Engineer: How can a small helical binder grip a surface where charged side chains, which favor water, lie among aromatic residues and exposed loop backbone? The target is a mannose-6-phosphate isomerase-like protein of the cupin superfamily.

Target sequence: MPASVIDRRDGRPDGENWTENFEELPGGAGISIILESTSEAGAGPRLHRHPYAETFVIRRGSAVFTIGADKVAARAGQVLVVPAGTPHKFTTGPDGYEAVHIHAGPRFVTEWLE

Starting minibinder: QSLSERAERQYERRKEAFEKLKRVSSPEDLEDALDVVKDLLKEELKNSGASPLAKAEMREILALAKKIEEEVESGDVTKEARKLAFNLAAQFMH

Here is the predicted structure of the unmutated complex.
């Protein structure tokens, strides 16, 4: 089976607030991916969880994550893993946040708790 | 089962709105995408199962969509579409 190249629609976006979602990837990849960036402090999703683990590869800025009962400050250069079934959310820091979010399932599955 | 089916249909509607915003390249595209987003959020707000926090975020995004609509002729359509898409994804697609 040949390799697949999946490009963003408008190339590599510059600037402040953007997101790109990839799910149902070909070839049995078995993951779903969010690429996102924001210059805003205090942004982020409401509390939620997934039936699979989620890995955050932080490329720029920082965020404070709520993971279960814990608060975890994370910043560029770090990799953060939220185990399957664990409630979590995050709030972006003063210089914004850019990251790759890797969901360990072929489609996004989300249970919102807030 | 109908709850699971509703959740999947709801996700697909959210995804459709998100993808439509990402395809905006003209004022006409933006107006069309704004209509889809407004219809989605108005229907979501009628859902008695949504939390007060979720509804507050929906109202914020709806207000943003209406503000963008008032300025569609004078604004940067791709920038406005990206801004709305980011807010929609933050609340519904994580």
């Amino acid at each position: 089976m040949p390799a697949s190249v999946i490009d963003r629609r408008d190339g590599r976006p510059d600037g402040e607030n953007w997101t790109e979602n990839f799910e149902e990837l070909p070839g049995g990849a078995g993951i779903s991916i969010i690429l996102e960036s924001t210059s805003e402090a205090g942004a982020g999703p409401r509390l939620h969880r997934h039936p699979y683990a989620e890995t955050f590869v932080i490329r720029r800025g920082s965020a404070v994550f709520t993971i279960g009962a814990d608060k975890v400050a994370a910043r560029a250069g770090q990799v953060l893993v939220v185990p399957a079934g664990t409630p979590h959310k995050f709030t972006t820091g003063p210089d914004g946040y850019e990251a790759v979010h890797i969901h360990a399932g072929p489609r996004f599955v989300t249970e919102w708790l807030e | 089962q109908s709850l699971s089916e509703r959740a999947e249909r709801q996700y697909e509607r959210r995804k459709e709105a998100f993808e439509k915003l990402k395809r905006v390249s003209s004022p006409e595209d933006l107006e069309d995408a704004l209509d889809v987003v407004k219809d989605l959020l108005k229907e979501e707000l009628k859902n008695s199962g949504a939390s007060p926090l979720a509804k507050a975020e929906m109202r914020e995004i709806l207000a943003l969509a209406k503000k963008i609509e008032e300025e569609v002729e004078s604004g940067d359509v791709t920038k406005e579409a990206r801004k709305l898409a980011f807010n929609l994804a933050a609340q519904f697609m994580h």

Analyst: It has to match charges and hydrogen bonds while covering nonpolar patches. All structures and binding effects here are computational predictions, with no experimental measurements behind them. Each step changes the binder and is compared with the parent, the best design so far.

Engineer: Does Ser51Lys gain or lose affinity against the starting design?

Analyst: It loses a great deal of predicted affinity. The binder's loop serine hydrogen-bonds to the backbone of target Glu114, whereas lysine finds no lasting partner. Binder Arg14 also approaches the like-charged target Arg46. A short hydroxyl side chain probably suits this close approach better.

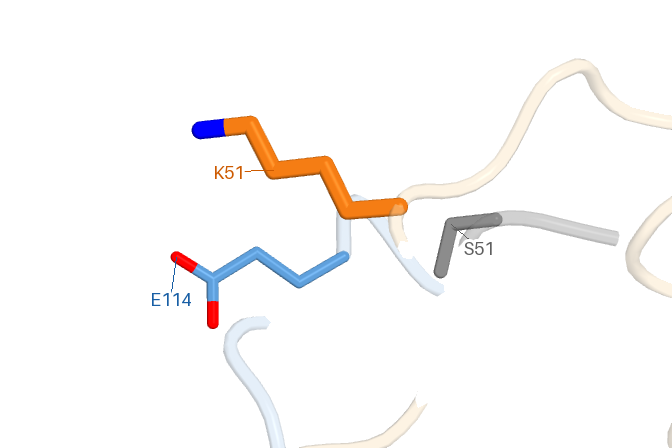
Ser51Lys near target Glu114, with the old side chain gray, the new one orange and target residues blue. In every panel, a dashed line is a polar contact in that particular model; a bond that most other predictions lack is treated as absent in the text.

Engineer: Summarise the binding consequence of Ala54Met.

Analyst: Reduced binding is predicted. Both side chains rest against target Arg46 from helix 3, so the contacts explain little, although binder Lys22 now sits near the similarly positive target Arg9.

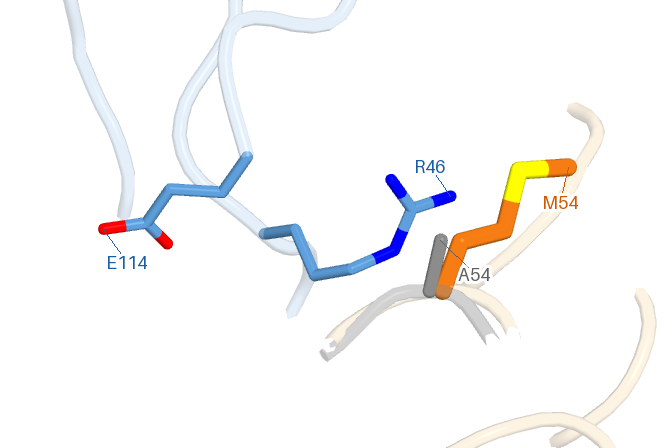
Ala54Met with target Arg46 and Glu114.

Engineer: Does Ala89Ile compromise recognition?

Analyst: Yes, severely in the prediction. This helix 4 alanine only grazes target Thr19, and with isoleucine no reliable binding arrangement emerges. A branched hydrocarbon may fit poorly against that polar strand.

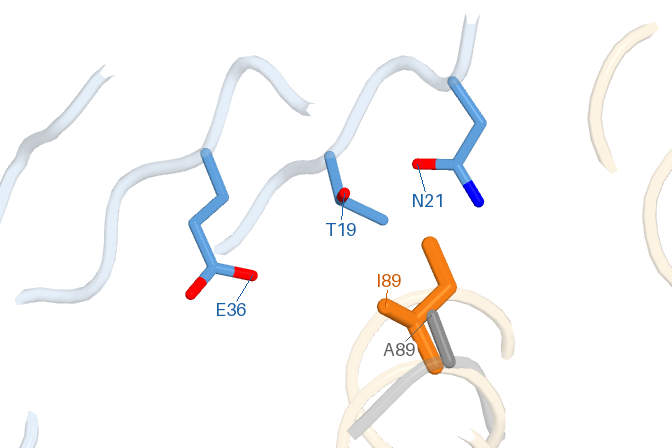
Ala89Ile overlaid on the parent's pose, with target Thr19, Asn21 and Glu36.

Engineer: Gain, loss or no change from Phe18Tyr, Leu53Phe, Arg82Leu and Phe92Ala together?

Analyst: A large predicted loss. In the parent, Phe18 covers target Thr19 and Asn21, and Leu53 lies against target Arg46 and Glu114. The variant cannot be placed with confidence, and no single replacement can be blamed.

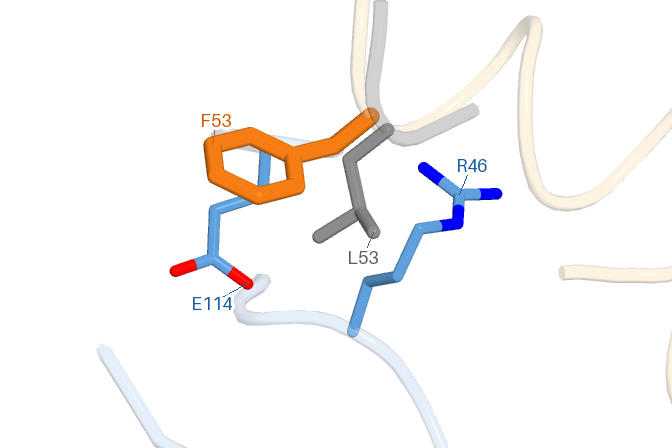
Leu53Phe overlaid on the parent's pose, with target Arg46 and Glu114.

Engineer: Explain whether Asn87Tyr gains or loses affinity.

Analyst: It gains predicted affinity and becomes the parent. Asparagine has no persistent partner, but tyrosine reaches from helix 4 to target Glu40, packing against it and hydrogen-bonding. A long ring tipped with a donor plausibly suits that carboxylate. Binder Glu57 also gains a salt bridge to target Arg46.

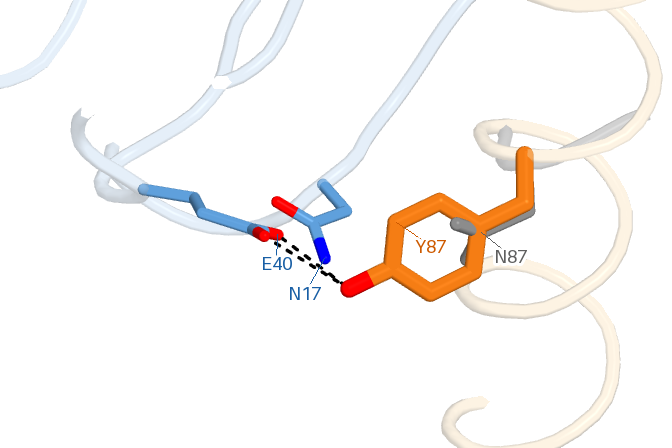
Asn87Tyr with target Asn17 and Glu40.

Engineer: What is the binding consequence of Ala90Ile?

Analyst: Enhanced binding is predicted, so it is carried forward alongside Tyr87. Alanine hardly reaches target Gly44 and Pro45, while isoleucine lies against both. Covering that loop with hydrocarbon seems to outweigh a lost hydrogen bond between binder Gln91 and target Arg46.

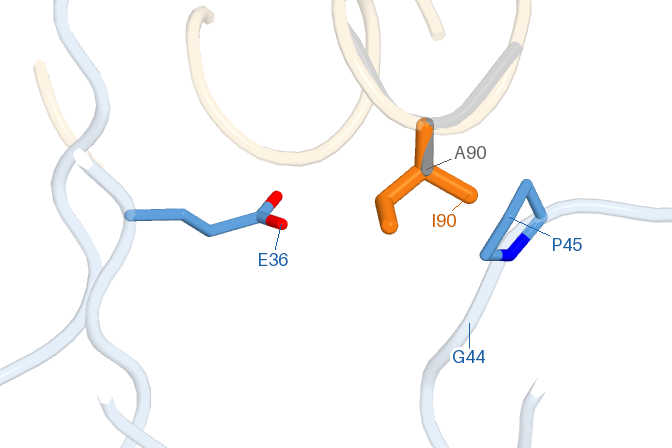
Ala90Ile with target Glu36, Gly44 and Pro45.

Engineer: Do Tyr11Lys, Lys15Tyr, Ala89Ile and Met93Gly compromise recognition?

Analyst: Yes, predicted recognition suffers badly. The parent's helix 1 holds target Glu23 through a Tyr11 hydrogen bond and a Lys15 salt bridge. The binder now shifts, and none of the new residues keeps a contact. Ala89Ile is damaging alone, so the swap's own cost is unclear.

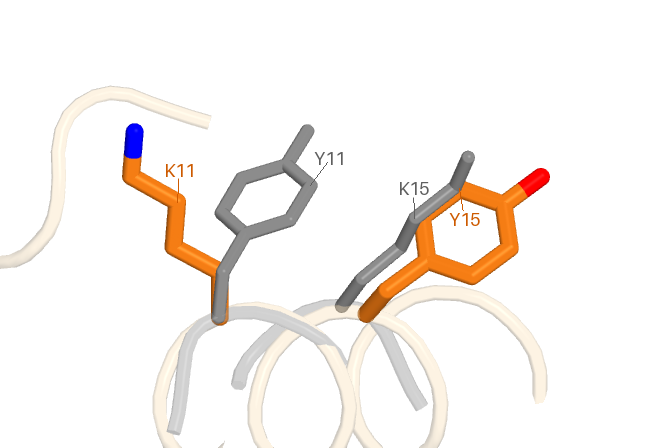
Tyr11Lys and Lys15Tyr, with the old binder overlaid on the new pose and no target residue near enough to draw.

Engineer: Gain, loss or no change from Arg82Trp, Phe86Leu, Tyr87Phe and Gln91Arg?

Analyst: A heavy predicted loss, with no dependable pose. Together they remove the hydroxyl facing target Glu40, shrink the ring covering target Glu36, Thr38 and Ala43, and add positive charge near target Arg46. Any of these could contribute.

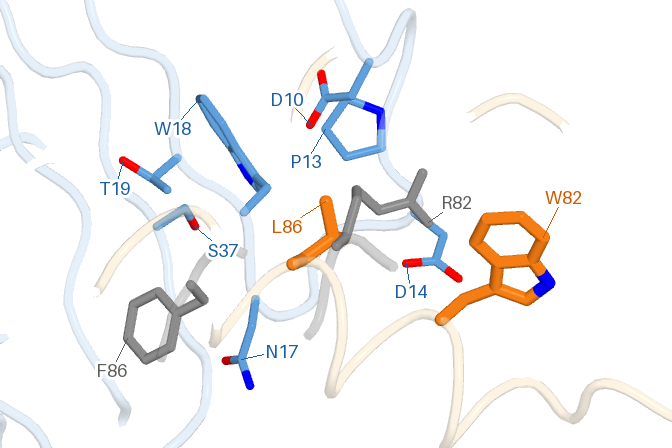
Phe86Leu and Arg82Trp overlaid on the parent's pose, with target residues including Pro13, Asn17 and Trp18.

Engineer: Does Gln91His gain or lose affinity?

Analyst: Neither; predicted affinity is essentially conserved, and the parent stays. Both residues make a backbone hydrogen bond with target Arg46, which may explain why the side chain can change.

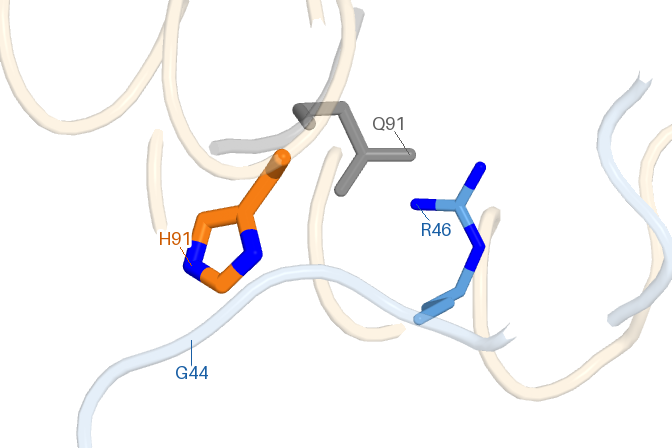
Gln91His with target Gly44 and Arg46.

Engineer: Summarise the effect of Lys22Arg, Phe86Leu, Ile90Asn and His94Ser.

Analyst: Greatly reduced binding is predicted. The binder moves and all these positions disengage. Lys22 gives up salt bridges to target Asp10 and Glu20, and terminal His94 its hydrogen bonds to target Glu36 and Thr110. Their costs cannot be separated from the lost packing of binder Phe86 and Ile90.

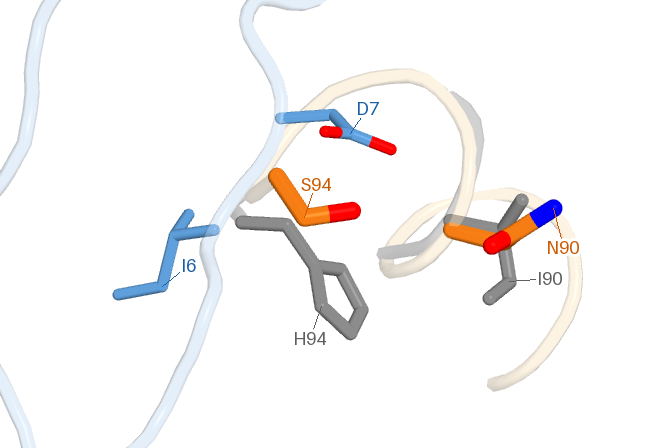
His94Ser and Ile90Asn, with the old binder overlaid on the new pose, near target Ile6 and Asp7.

Engineer: Does Ile90Met compromise recognition?

Analyst: No, predicted recognition is about the same, and isoleucine remains. Methionine still covers target Gly44 and Pro45 and also reaches target Glu36. A flexible nonpolar chain apparently serves as well as a branched one.

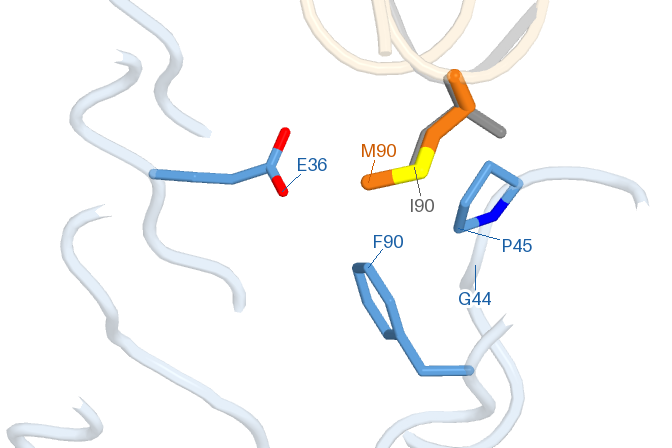
Ile90Met with target Glu36, Gly44, Pro45 and Phe90.

Engineer: Gain, loss or no change from Ala85Glu?

Analyst: A predicted loss. Alanine merely brushes target Thr19, while glutamate packs there and forms a salt bridge with target Arg9. However, binder Phe18 leaves target Thr19 and Asn21, and binder Lys15 releases target Glu23. The new pairing seems to come at helix 1's expense.

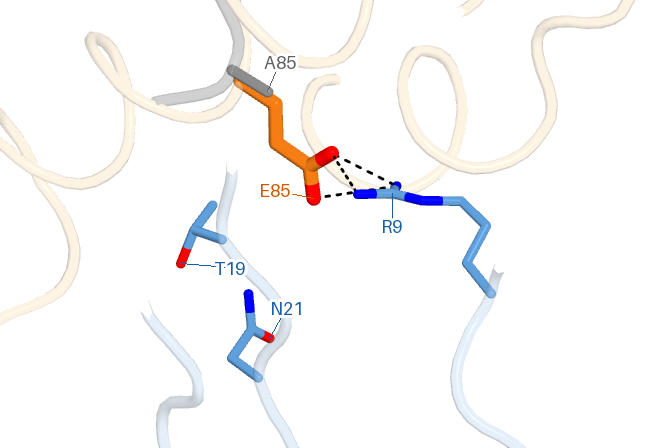
Ala85Glu with target Arg9, Thr19 and Asn21.

Engineer: Do Lys22Arg, Ser51Thr, Glu57Asp and Arg82Trp together gain or lose affinity?

Analyst: They lose much predicted affinity, leaving no credible pose. The first three preserve chemistry but alter reach or shape at polar contacts, such as binder Glu57's bridge to target Arg46. Tryptophan adds bulk near target Pro13. The cause is unresolved.

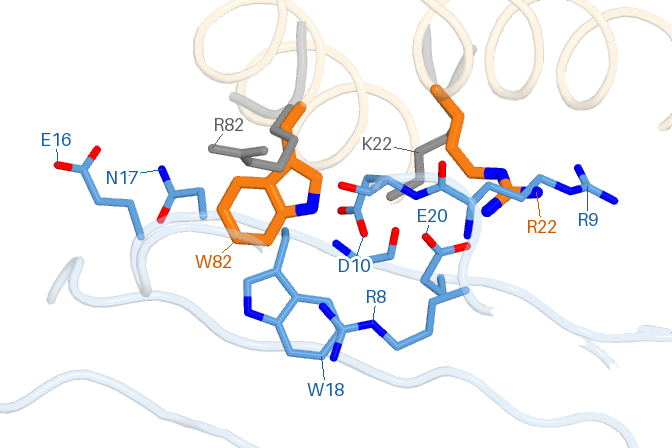
Arg82Trp and Lys22Arg overlaid on the parent's pose, with target residues including Arg9, Asp10 and Glu20.

Engineer: What is the binding consequence of Glu19Asp, Ala54Lys, Ile90Asn and Gln91Leu?

Analyst: Sharply reduced binding is predicted, and the placement is uncertain. The set shortens an acid paired with target Arg9, puts lysine beside target Arg46 and makes the residue covering target Pro45 polar. Each is a plausible liability, but none is isolated.

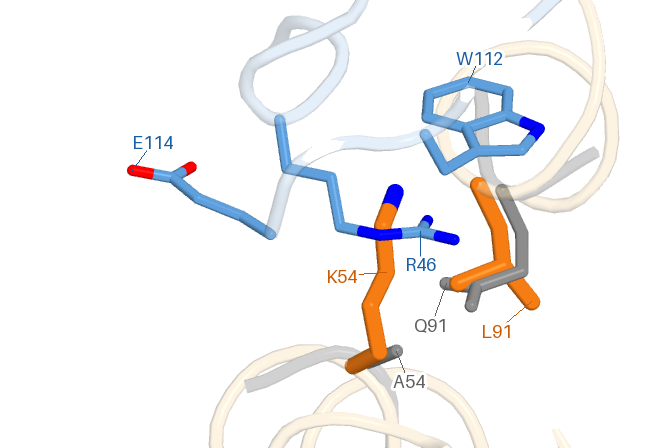
Ala54Lys and Gln91Leu overlaid on the parent's pose, with target Arg46, Trp112 and Glu114.

Engineer: Do Glu57Gly, Arg82Met, Phe86Tyr and Ile90Asp compromise recognition?

Analyst: Yes, predicted recognition falls steeply, without a trustworthy pose. Glycine cannot form the salt bridge to target Arg46, and aspartate would be costly to bury against target Gly44 and Pro45. The other replacements may matter too.

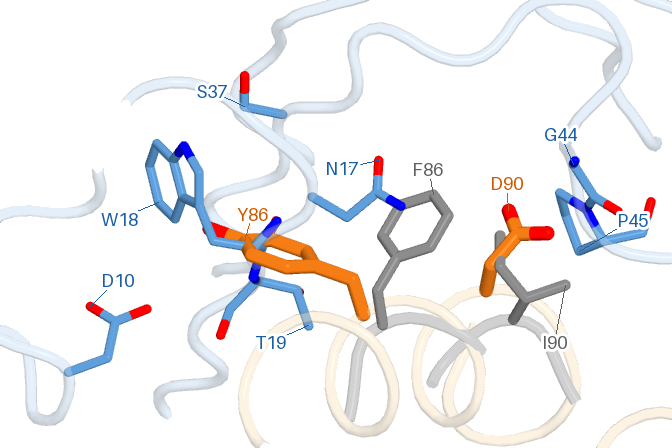
Phe86Tyr and Ile90Asp overlaid on the parent's pose, with target residues including Asn17, Gly44 and Pro45.

Engineer: Gain, loss or no change from Met93Lys?

Analyst: A predicted loss. Methionine, in the binder's tail, makes only glancing contact. Lysine packs against target Asn21 and Phe108 and pairs with target Glu23, but binder Lys15 loses that same partner and binder Phe18 loses its packing. The lysines may compete for the carboxylate.

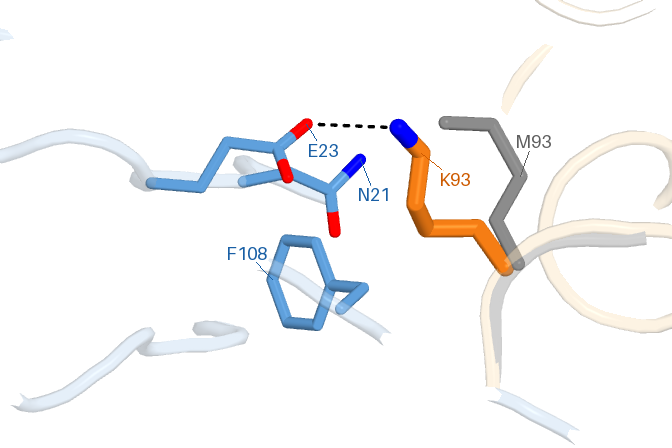
Met93Lys with target Asn21, Glu23 and Phe108.

Engineer: Explain whether Ile90Leu gains or loses affinity.

Analyst: Neither; predicted affinity is roughly conserved, and the parent is kept. Leucine retains target Gly44 but not Pro45, while binder Gln91 regains a hydrogen bond to target Arg46. Nonpolar bulk here seems to matter more than exact shape.

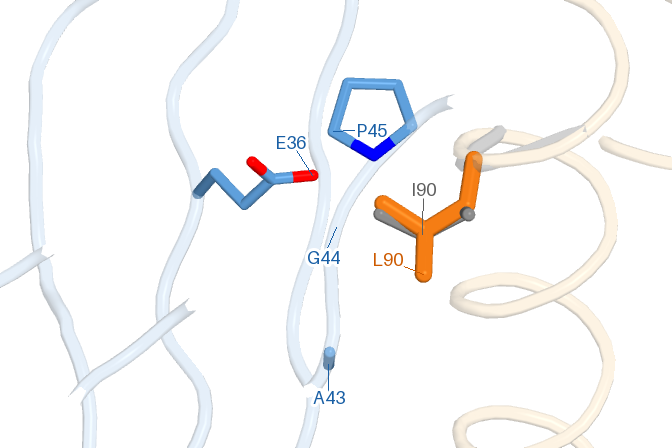
Ile90Leu with target Glu36, Ala43, Gly44 and Pro45.

Engineer: Summarise the effect of Lys22Asn, Thr78Glu, Ala89Asn and Gln91His.

Analyst: Enhanced binding is predicted, and all are adopted. Asn22 gives up lysine's salt bridges, keeps the hydrogen bond to target Thr19's backbone and adds a backbone hydrogen bond with target Arg9. Asn89 packs on target Thr19 and hydrogen-bonds to target Asn21, which isoleucine's side chain could not do. His91 adds a hydrogen bond to target Arg46, though alone it changes little, and Glu78 has no stable contact. The credit belongs to the set.

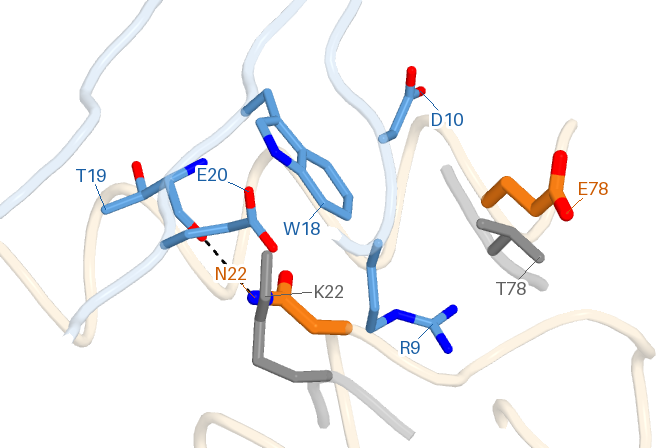
Lys22Asn and Thr78Glu with target Arg9, Asp10, Trp18, Thr19 and Glu20.

Engineer: Which design is best overall?

Analyst: This last one, combining those replacements with Asn87Tyr and Ala90Ile. It is predicted to bind far better than the start, with a confidently modelled interface.

Final sequence: QSLSERAERQYERRKEAFEKLNRVSSPEDLEDALDVVKDLLKEELKNSGASPLAKAEMREILALAKKIEEEVESGDVEKEARKLAFYLNIHFMH

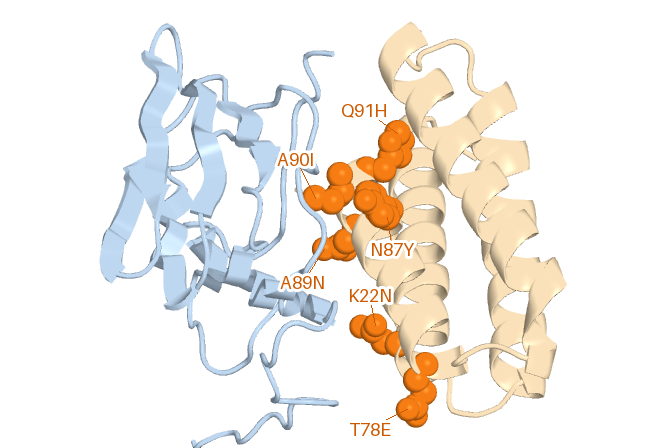
The final complex, with the target pale blue, the binder pale orange and side chains differing from the start as orange spheres.

Engineer: What does this target want from a binder?

Analyst: On binder helix 4, the predictions favor tyrosine at 87 for target Glu40 and a sizeable nonpolar side chain at 90 for the target's Gly44–Pro45 loop, whether isoleucine, methionine or leucine. Binder Phe86 and His94 extend that footprint, and glutamine or histidine serves at 91. Asparagines at 22 and 89 suit the region around target Thr19, though only as part of a combination.

On helix 1, the favored designs keep Tyr11 and Lys15 on target Glu23, and Phe18 over target Thr19 and Asn21. They also keep binder Ser51 at target Glu114, with binder Leu53, Ala54 and Glu57 around target Arg46.

The predictions disfavor lysine at binder position 51, methionine at 54 and isoleucine at 89. They also argue against glutamate at 85 and lysine at 93, whose new salt bridges come with the loss of established helix 1 contacts.